# Point mutations in a minibinder against a Lecanorineae methyltransferase type 12 domain-containing protein

The starting design was an 85-residue minibinder that laid a β-sheet across a largely helical surface of its target, a methyltransferase type 12 domain-containing protein from Lecanorineae.

Target sequence: MTANIEATENKPLLPEKAARIQATETYSHWLLTVYDWWVLGVVTTDAWRCPTTSYLLPFFRKRASLKHLDIGVGTGYYLSNADFPPEATVTLVDLNANSLETAAARLGREGTRTVLQDIFEPLPKNLGNFDSISLFYLMHCLPGSVEQKCQIFGHLKERLNDGGCVYGTTILGAGVEHNFFGRAILTLGNSKGVFTNRNDSEAGFENALKVYFEEVELELQGTVLMFKCSKPKIA

Starting binder sequence: MSDLEFYLEDESYTDNGYKVVYRKKDGDYTFVSTLILTKNDDDDDTVDLYIELYVYDENGNVLEELTIPEEIEGGFDDFVVSRRR

A model of the two together, with the target as the first chain:
């Protein structure tokens, strides 16, 4: 994920610095709460016109299955509201260690696995395979064209159990109409490099996803594309 | 704590400005978001964007504040034409 590029090497933390990071994370919990309300509530409803609780959360819950992998965990909102059964296993992948820690704590499940990794790299084989792989609000943050972004599915499609699916949501920048609020946020996000989606279109995703999957289901609500992919192509 | 409800407190626009304010009360706390776009009189190819996010306690004290003043690309009229839901 290119949205958070900090040149920080992986070093052990000194006790005083670890205490400051813990205090910062407590303060960030308030910011993450405001983030959920503003991003997932206000912006997703009135800018993207795709109310989270009406469309995105039900979409997440309907496809989340027993061996679940979540990529781009955000604040953990979907994970904490997914109502995973006790026998489910959940694995989290993100490039941001704070996001992984927050989401895992919010989910609160014993045995949750966290992997700090760029999704453009194949996942460790010892994680096994999954029944469901979610990518919610991730693709619009990945670098490159839709075709280049979807190269991640080359390795992800190989990690599905029989009958499994990959599914997710993304904000489109092309082929959709944005209202005043949405255009402002879209333009700001792209100018800051948080979004890289000026050319992301439904047609682009359909074409790119069909390279990797026999079955591709797309639904557009407002400016948000919901995709579900199954039956990975062997070639 | 998964309540994403909000209400639109104010929304207005003119030939040179747009403002929207959202509010939510969640227990003892109040969340307020304001977004303002303003036509840049000196540069027809940009607009000024200002976003505020506030969290207030039950007594009206500010617990959290985030502000983002920014100039972004785009003529103001392009934003107005794109105002659809």
């Amino acid at each position: 994920m290119t949205a958070n590029i900090e040149a920080t090497e992986n070093k052990p933390l000194l006790p005083e610095k670890a205490a400051r990071i813990q205090a910062t994370e407590t303060y960030s919990h308030w910011l993450l709460t405001v983030y959920d309300w503003w991003v997932l509530g206000v912006v997703t409803t009135d800018a993207w016109r795709c109310p989270t609780t009406s469309y995105l959360l039900p979409f997440f819950r309907k496809r989340a299955s027993l061996k679940h992998l979540d990529i781009g965990v955000g604040t953990g909102y979907y994970l904490s509201n997914a109502d995973f059964p006790p026998e489910a296993t959940v694995t989290l992948v993100d490039l941001n260690a704070n996001s992984l820690e927050t989401a895992a704590a919010r989910l609160g499940r014993e045995g949750t696995r966290t992997v700090l990794q760029d999704i453009f790299e194949p996942l460790p084989k010892n994680l096994g395979n999954f029944d469901s792989i979610s990518l919610f609000y991730l693709m619009h943050c990945l670098p490159g064209s839709v075709e280049q972004k979807c190269q991640i599915f080359g390795h992800l499609k190989e990690r599905l159990n029989d009958g499994g699916c990959v599914y997710g949501t993304t904000i489109l920048g092309a082929g959709v109409e944005h209202n005043f609020f949405g255009r402002a946020i879209l333009t700001l996000g792209n100018s800051k490099g948080v979004f890289t989606n000026r050319n992301d279109s439904e047609a682009g995703f359909e074409n790119a996803l069909k390279v990797y999957f026999e079955e591709v289901e797309l639904e557009l609500q407002g400016t948000v594309l919901m995709f579900k992919c199954s039956k990975p192509k062997i070639a | 704590m998964s309540d994403l409800e909000f209400y639109l407190e104010d929304e207005s626009y003119t030939d040179n400005g747009y403002k929207v304010v959202y509010r939510k009360k969640d227990g003892d706390y109040t969340f307020v978001s304001t977004l303002i776009l303003t036509k840049n009189d000196d540069d027809d190819d940009t607009v000024d964007l200002y976003i505020e996010l506030y969290v207030y306690d039950e007594n009206g004290n500010v617990l959290e504040e985030l502000t983002i003043p920014e100039e972004i690309e785009g003529g103001f009229d392009d934003f107005v034409v794109s105002r659809r839901r």

The binder's N-terminal loop and one side of its sheet met the target around Trp37 and Trp38. The other side of the sheet and a helix near the binder's C terminus faced the target stretch from Phe180 to Lys192. All structures and binding effects described here were computed, not measured in a laboratory.

Each candidate was made from the baseline, the best design up to that point, and compared with it. Mutated positions belong to the binder.

## Arg85→Tyr

Arg85, the binder's last residue, only grazed target Arg49 and Asn179. For Arg85→Tyr, the predicted outcome was essentially no change in affinity. The tyrosine was similarly peripheral, brushing target Arg49 and Glu177, which probably explained its lack of effect. It was not kept.

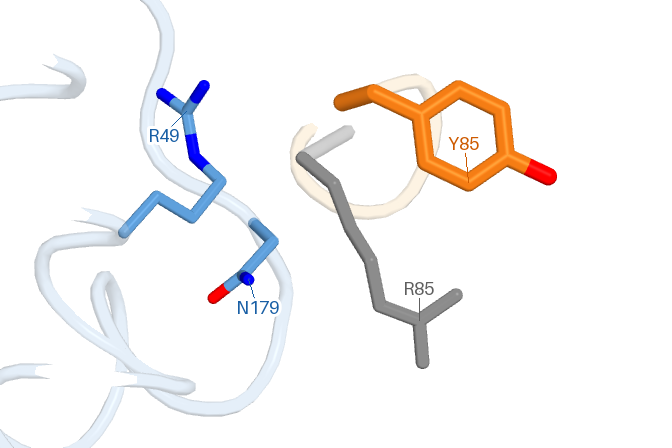
Arg85→Tyr, with the old side chain in gray, the new one in orange and target Arg49 and Asn179 in blue. Dashes in these pictures mark polar contacts in a single prediction; the text goes by what most predictions agree on, which may be fewer bonds.

## Arg85→Gln

The same loosely engaged arginine was replaced with a shorter, uncharged amide. The variant was expected to bind about as well as the baseline. Gln85 made no persistent contact with the target, suggesting that the terminal side chain contributed little. Arginine stayed.

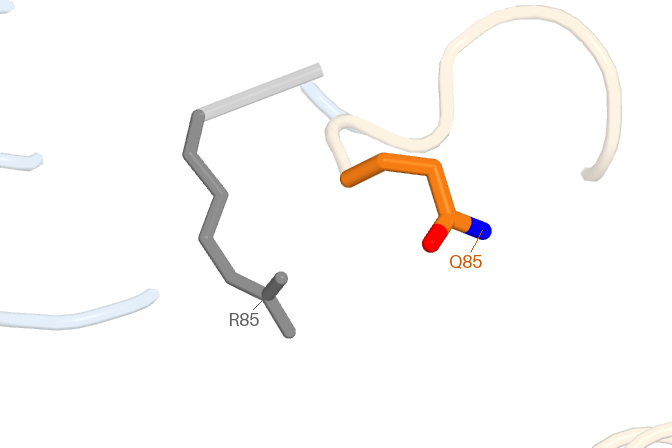
Arg85→Gln, with the old binder overlaid on the new pose and no target residue near enough to draw.

## Phe31→Ile

Phe31, in the third strand, rested against target Thr33 and Trp37. The sequence containing Phe31→Ile was predicted to bind more loosely and was dropped. Isoleucine touched target Val34 and Trp37 but no longer Thr33, and several contacts elsewhere changed. A branched aliphatic group may have covered this helical surface less well than a flat ring.

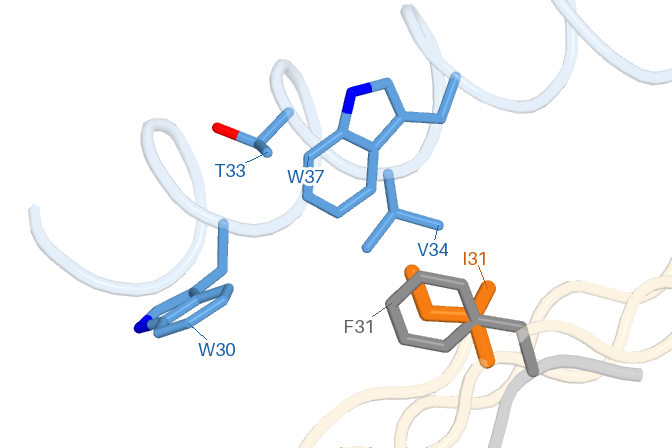
Phe31→Ile beside target Trp30, Thr33, Val34 and Trp37.

## Phe79→Tyr

Phe79, in the binder's helix, lay against target Phe180, Arg183 and Ala184. With Phe79→Tyr, modelled binding appeared enhanced, and this candidate became the baseline. Tyrosine kept the contacts with target Arg183 and Ala184 and added a hydrogen bond to Thr187. That bond plausibly outweighed the loss of packing between target Phe180 and binder positions 76, 79 and 80.

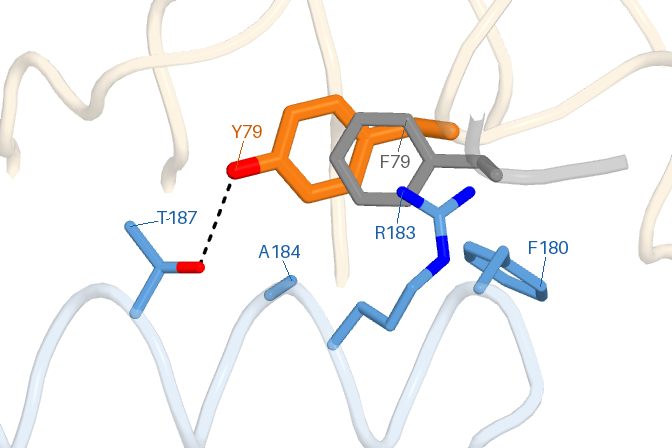
Phe79→Tyr with target Phe180, Arg183, Ala184 and Thr187.

## Phe6→His

Phe6, in the N-terminal loop, contacted target Trp37, Gly41, Val42, Thr45 and Asp46. Phe6→His was detrimental to predicted binding and was not kept. Histidine formed a hydrogen bond to target Asp46 but lost Gly41. The smaller, more polar ring probably suited this largely nonpolar patch less well, despite the new bond.

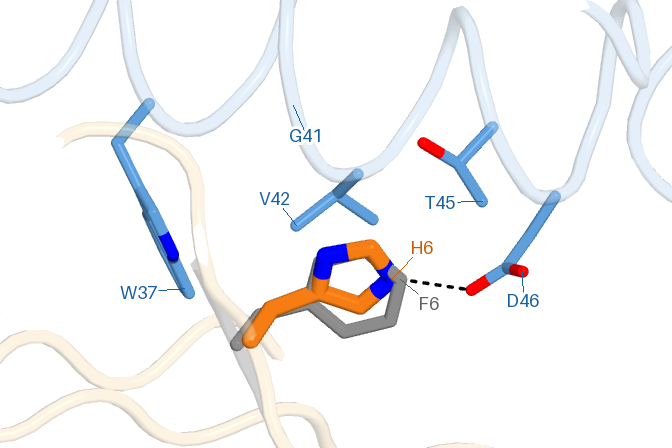
Phe6→His among target Trp37, Gly41, Val42, Thr45 and Asp46.

## Leu35→Ala

In the baseline, Leu35 of the third strand met target Phe180 and Phe181. The Leu35→Ala variant performed far worse in the predictions and was discarded. Alanine scarcely reached target Phe181, so its methyl group likely left unfilled space beside the aromatic rings.

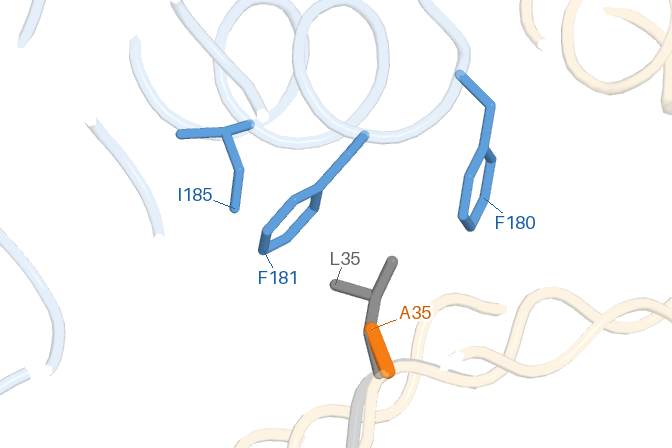
Leu35→Ala facing target Phe180, Phe181 and Ile185.

## Phe6→Tyr

This mutation added a hydroxyl to the ring that spanned the target surface from Trp37 to Asp46. The computed outcome was no appreciable change in affinity. Tyrosine retained the packing against target Trp37, Gly41, Val42 and Thr45, though not Asp46. Together with the histidine result, this suggested that a six-membered aromatic ring was the useful feature. Phenylalanine stayed.

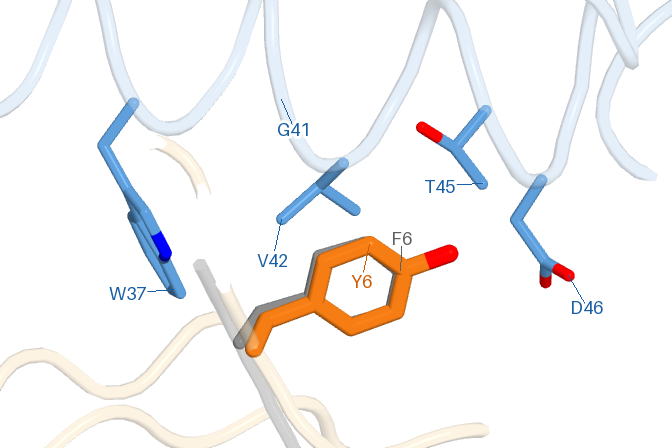
Phe6→Tyr among target Trp37, Gly41, Val42, Thr45 and Asp46.

## Leu49→Phe

Leu49, in the fourth strand, touched target Leu188. The Leu49→Phe variant was expected to bind about as tightly as the baseline and was not adopted. The ring additionally reached target Ala184 and Ile185, but binder Tyr29 lost target Trp30, and binder Leu35 lost target Phe180. The gains and losses may have cancelled.

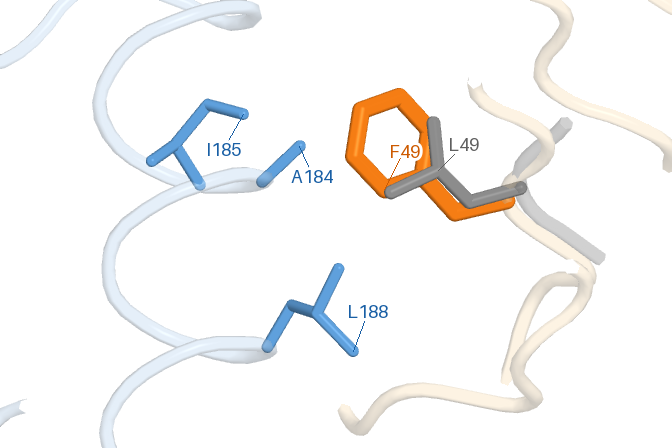
Leu49→Phe with target Ala184, Ile185 and Leu188.

## Leu66→Ile

Leu66, in the fifth strand, had no consistent partner on the target. The sequence containing Leu66→Ile bound with much the same predicted tightness. Isoleucine picked up target Leu31, a contact apparently too modest to matter, and leucine was retained.

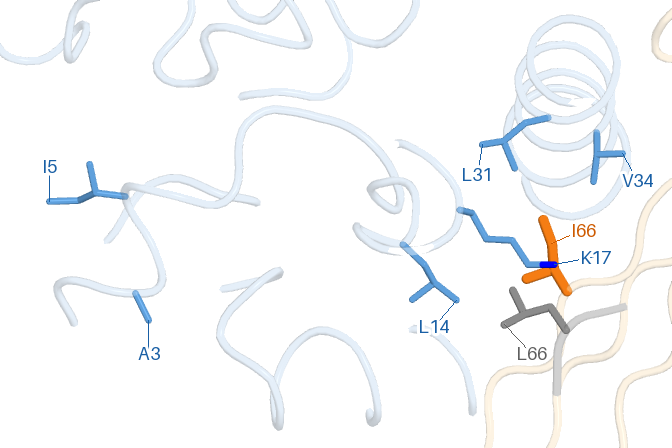
Leu66→Ile with target Ala3, Ile5, Leu14, Lys17, Leu31 and Val34.

## Leu35→Lys

A positive charge replaced the leucine that lay against target Phe180 and Phe181. With Leu35→Lys, modelled binding appeared greatly diminished, and the candidate was rejected. The binder took a different pose, in which the lysine formed a salt bridge with target Asp46. The aromatic patch probably could not accommodate a charge, and the ion pair did not compensate.

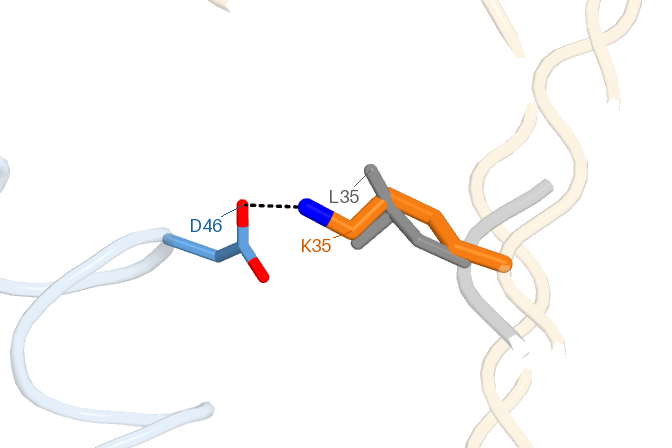
Leu35→Lys and target Asp46, with the old binder overlaid on the new pose.

## Arg83→Ala

Arg83, in the C-terminal tail, leaned on target Phe180. Arg83→Ala was roughly neutral for predicted binding and was not kept. Alanine only skimmed target Asn179. Binder Tyr13 and Val80 came into contact with target Phe180 while binder Leu35 left it, so repacking may have absorbed the loss of the long side chain.

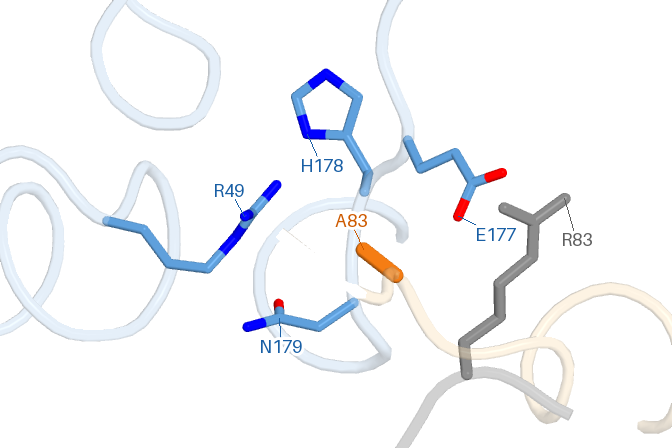
Arg83→Ala near target Arg49, Glu177, His178 and Asn179, with the old binder overlaid on the new pose.

## Phe31→Tyr

In the baseline, Phe31 covered target Thr33, Val34 and Trp37. The Phe31→Tyr variant was computed to perform on par with it. Tyrosine preserved the same contacts, which, given the isoleucine result, pointed to a preference for an aromatic ring. The baseline was unchanged.

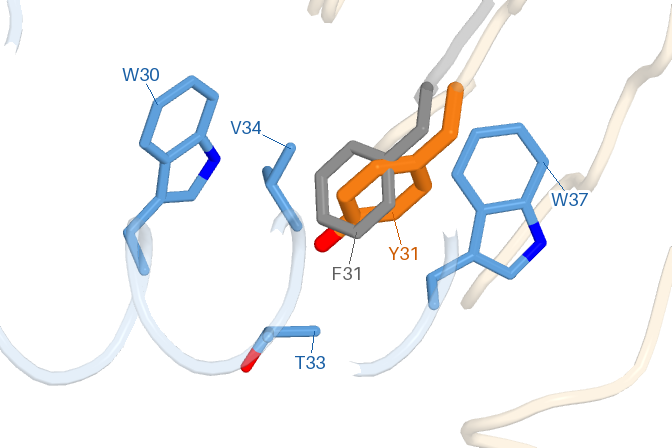
Phe31→Tyr beside target Trp30, Thr33, Val34 and Trp37.

## Tyr79→Glu

Tyr79 rested on target Arg183 and Ala184 and hydrogen-bonded to Thr187. For Tyr79→Glu, the predicted outcome was a large loss of affinity, so tyrosine stayed. Glutamate held no stable contact with the target, and the pose shifted. Although a carboxylate could in principle pair with target Arg183, the site seemed to depend on ring packing.

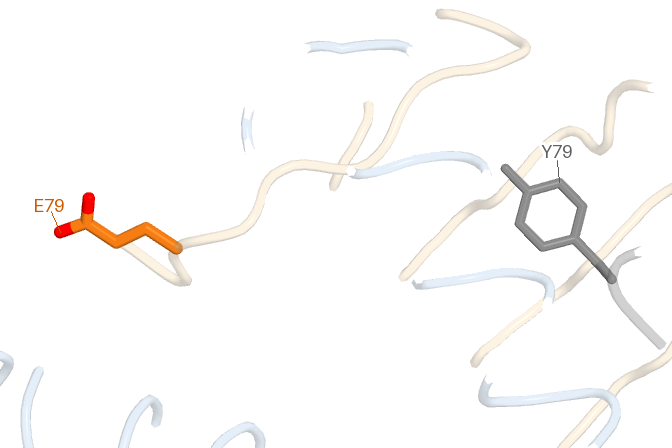
Tyr79→Glu, with the old binder overlaid on the new pose and no target residue near enough to draw.

## Leu49→Pro

Proline replaced the fourth-strand leucine that contacted target Leu188. The variant was expected to bind far less tightly than the baseline and was discarded. Pro49 still touched target Leu188, but the pose moved, and the backbone hydrogen bond from binder Glu5 to target Trp37 was among the contacts lost. Proline lacks an amide hydrogen and restricts the backbone, so it probably distorted the sheet.

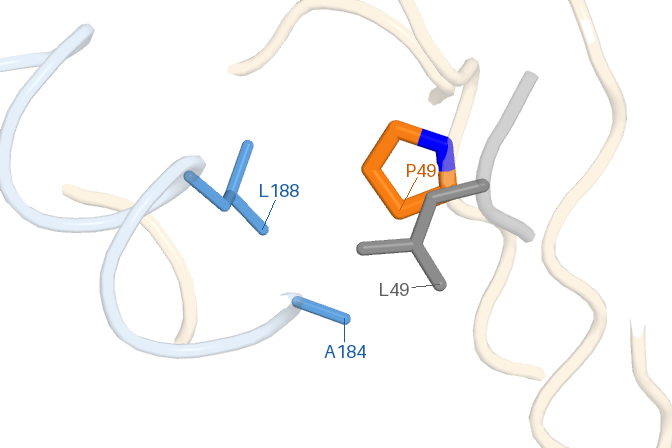
Leu49→Pro with target Ala184 and Leu188.

## Leu4→His

Leu4, in the N-terminal loop, nestled among target Asp36, Leu40, Thr52 and Tyr77. The sequence containing Leu4→His was predicted to bind much more loosely and was dropped. Histidine made only glancing contact with target Thr53, and binder Glu5 and Tyr22 both lost their interactions with target Trp37. The leucine likely served as a hydrophobic anchor for the loop.

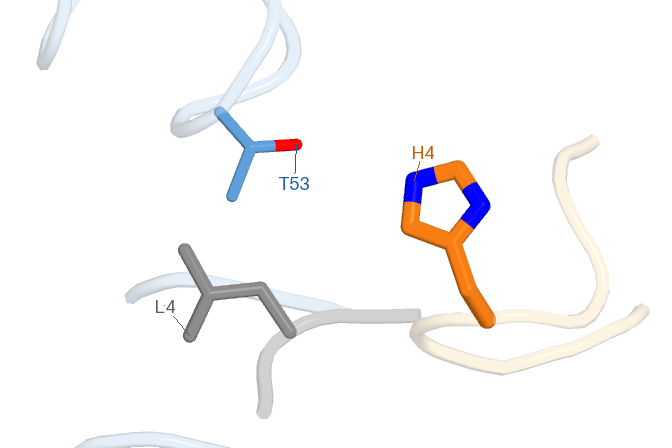
Leu4→His and target Thr53, with the old binder overlaid on the new pose.

## Leu35→Val

The leucine against target Phe180 and Phe181 was exchanged for a shorter, β-branched residue. With Leu35→Val, modelled binding appeared enhanced, and this candidate, which also carried Tyr79, became the baseline. Valine kept its packing against target Phe181, as alanine and lysine had not, while binder positions 35 and 37 both lost target Phe180. The contacts alone did not explain the gain. Valine's preference for β-strands may have steadied the sheet while still supplying enough nonpolar bulk.

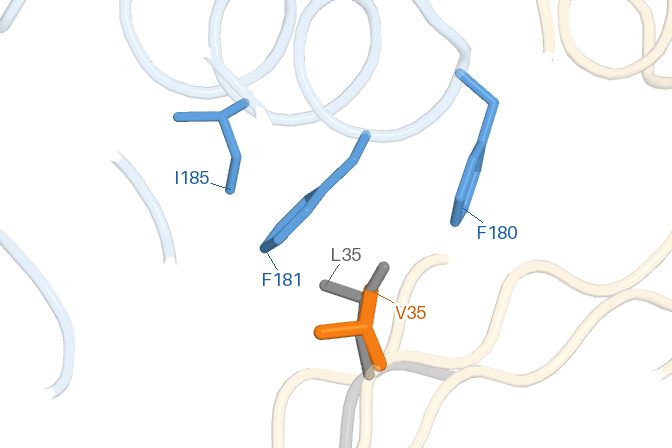
Leu35→Val facing target Phe180, Phe181 and Ile185.

## Glu9→Lys

Glu9, in the first strand, made no lasting contact with the target. The Glu9→Lys variant performed worse than the baseline in the predictions and was not kept. Lysine formed a salt bridge with target Asp46; elsewhere, binder Val20 lost target Phe180, and binder Val55 gained target Val34. These changes gave no clear explanation, although the cost of stripping water from the charges may have exceeded the benefit of pairing them.

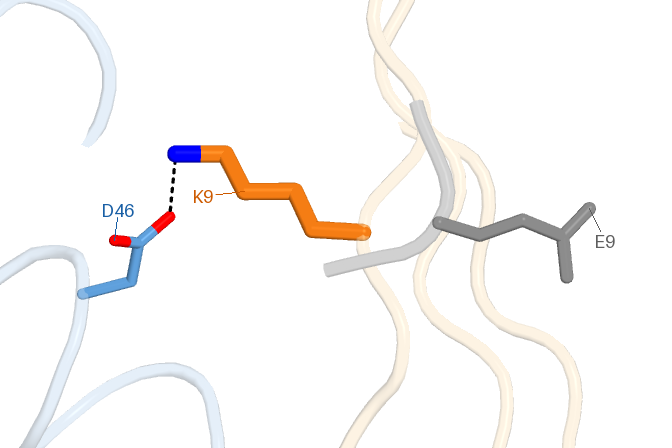
Glu9→Lys with target Asp46.

## Final design: Leu35→Val + Phe79→Tyr

The best design overall carried Leu35→Val + Phe79→Tyr. It was predicted to bind far better than the starting design, and its interface was modelled with confidence.

Final binder sequence: MSDLEFYLEDESYTDNGYKVVYRKKDGDYTFVSTVILTKNDDDDDTVDLYIELYVYDENGNVLEELTIPEEIEGGFDDYVVSRRR

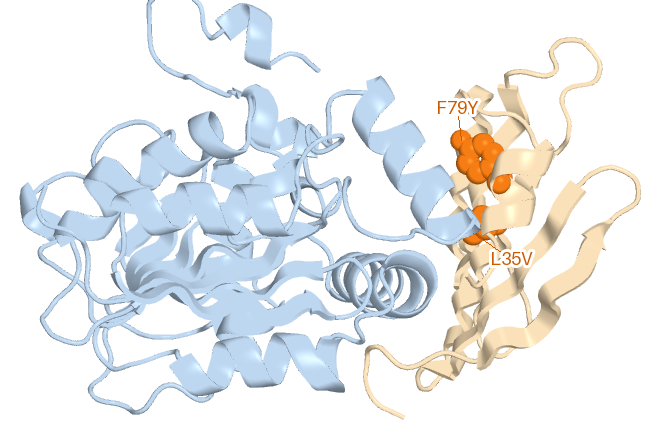
The final complex, with the target in pale blue, the binder in pale orange and the side chains of Leu35→Val + Phe79→Tyr as orange spheres.

## What the predictions favored

The predictions favored nonpolar packing on two helical regions of the target. Around target Trp37, the binder did best with leucine at position 4 and with phenylalanine or tyrosine at positions 6 and 31. Binder Glu5, Tyr22 and Ser33 supplied hydrogen bonds there but were not varied.

Along target Phe180 to Leu188, the preferred binder residues were valine at position 35, compact but still reaching target Phe181, and tyrosine at position 79, which combined ring packing with a hydrogen bond to target Thr187. Binder position 49 accepted leucine or phenylalanine, and the substitutions tried at 66, 83 and 85 mattered little.

The predictions disfavored histidine at binder positions 4 and 6, isoleucine at 31, alanine or lysine at 35, proline in the strand at 49, and glutamate at 79. Every candidate that added a hydrogen bond or salt bridge to target Asp46 fared worse. The added polar bond that did accompany a predicted gain came from a side chain that also kept its aromatic ring against the target.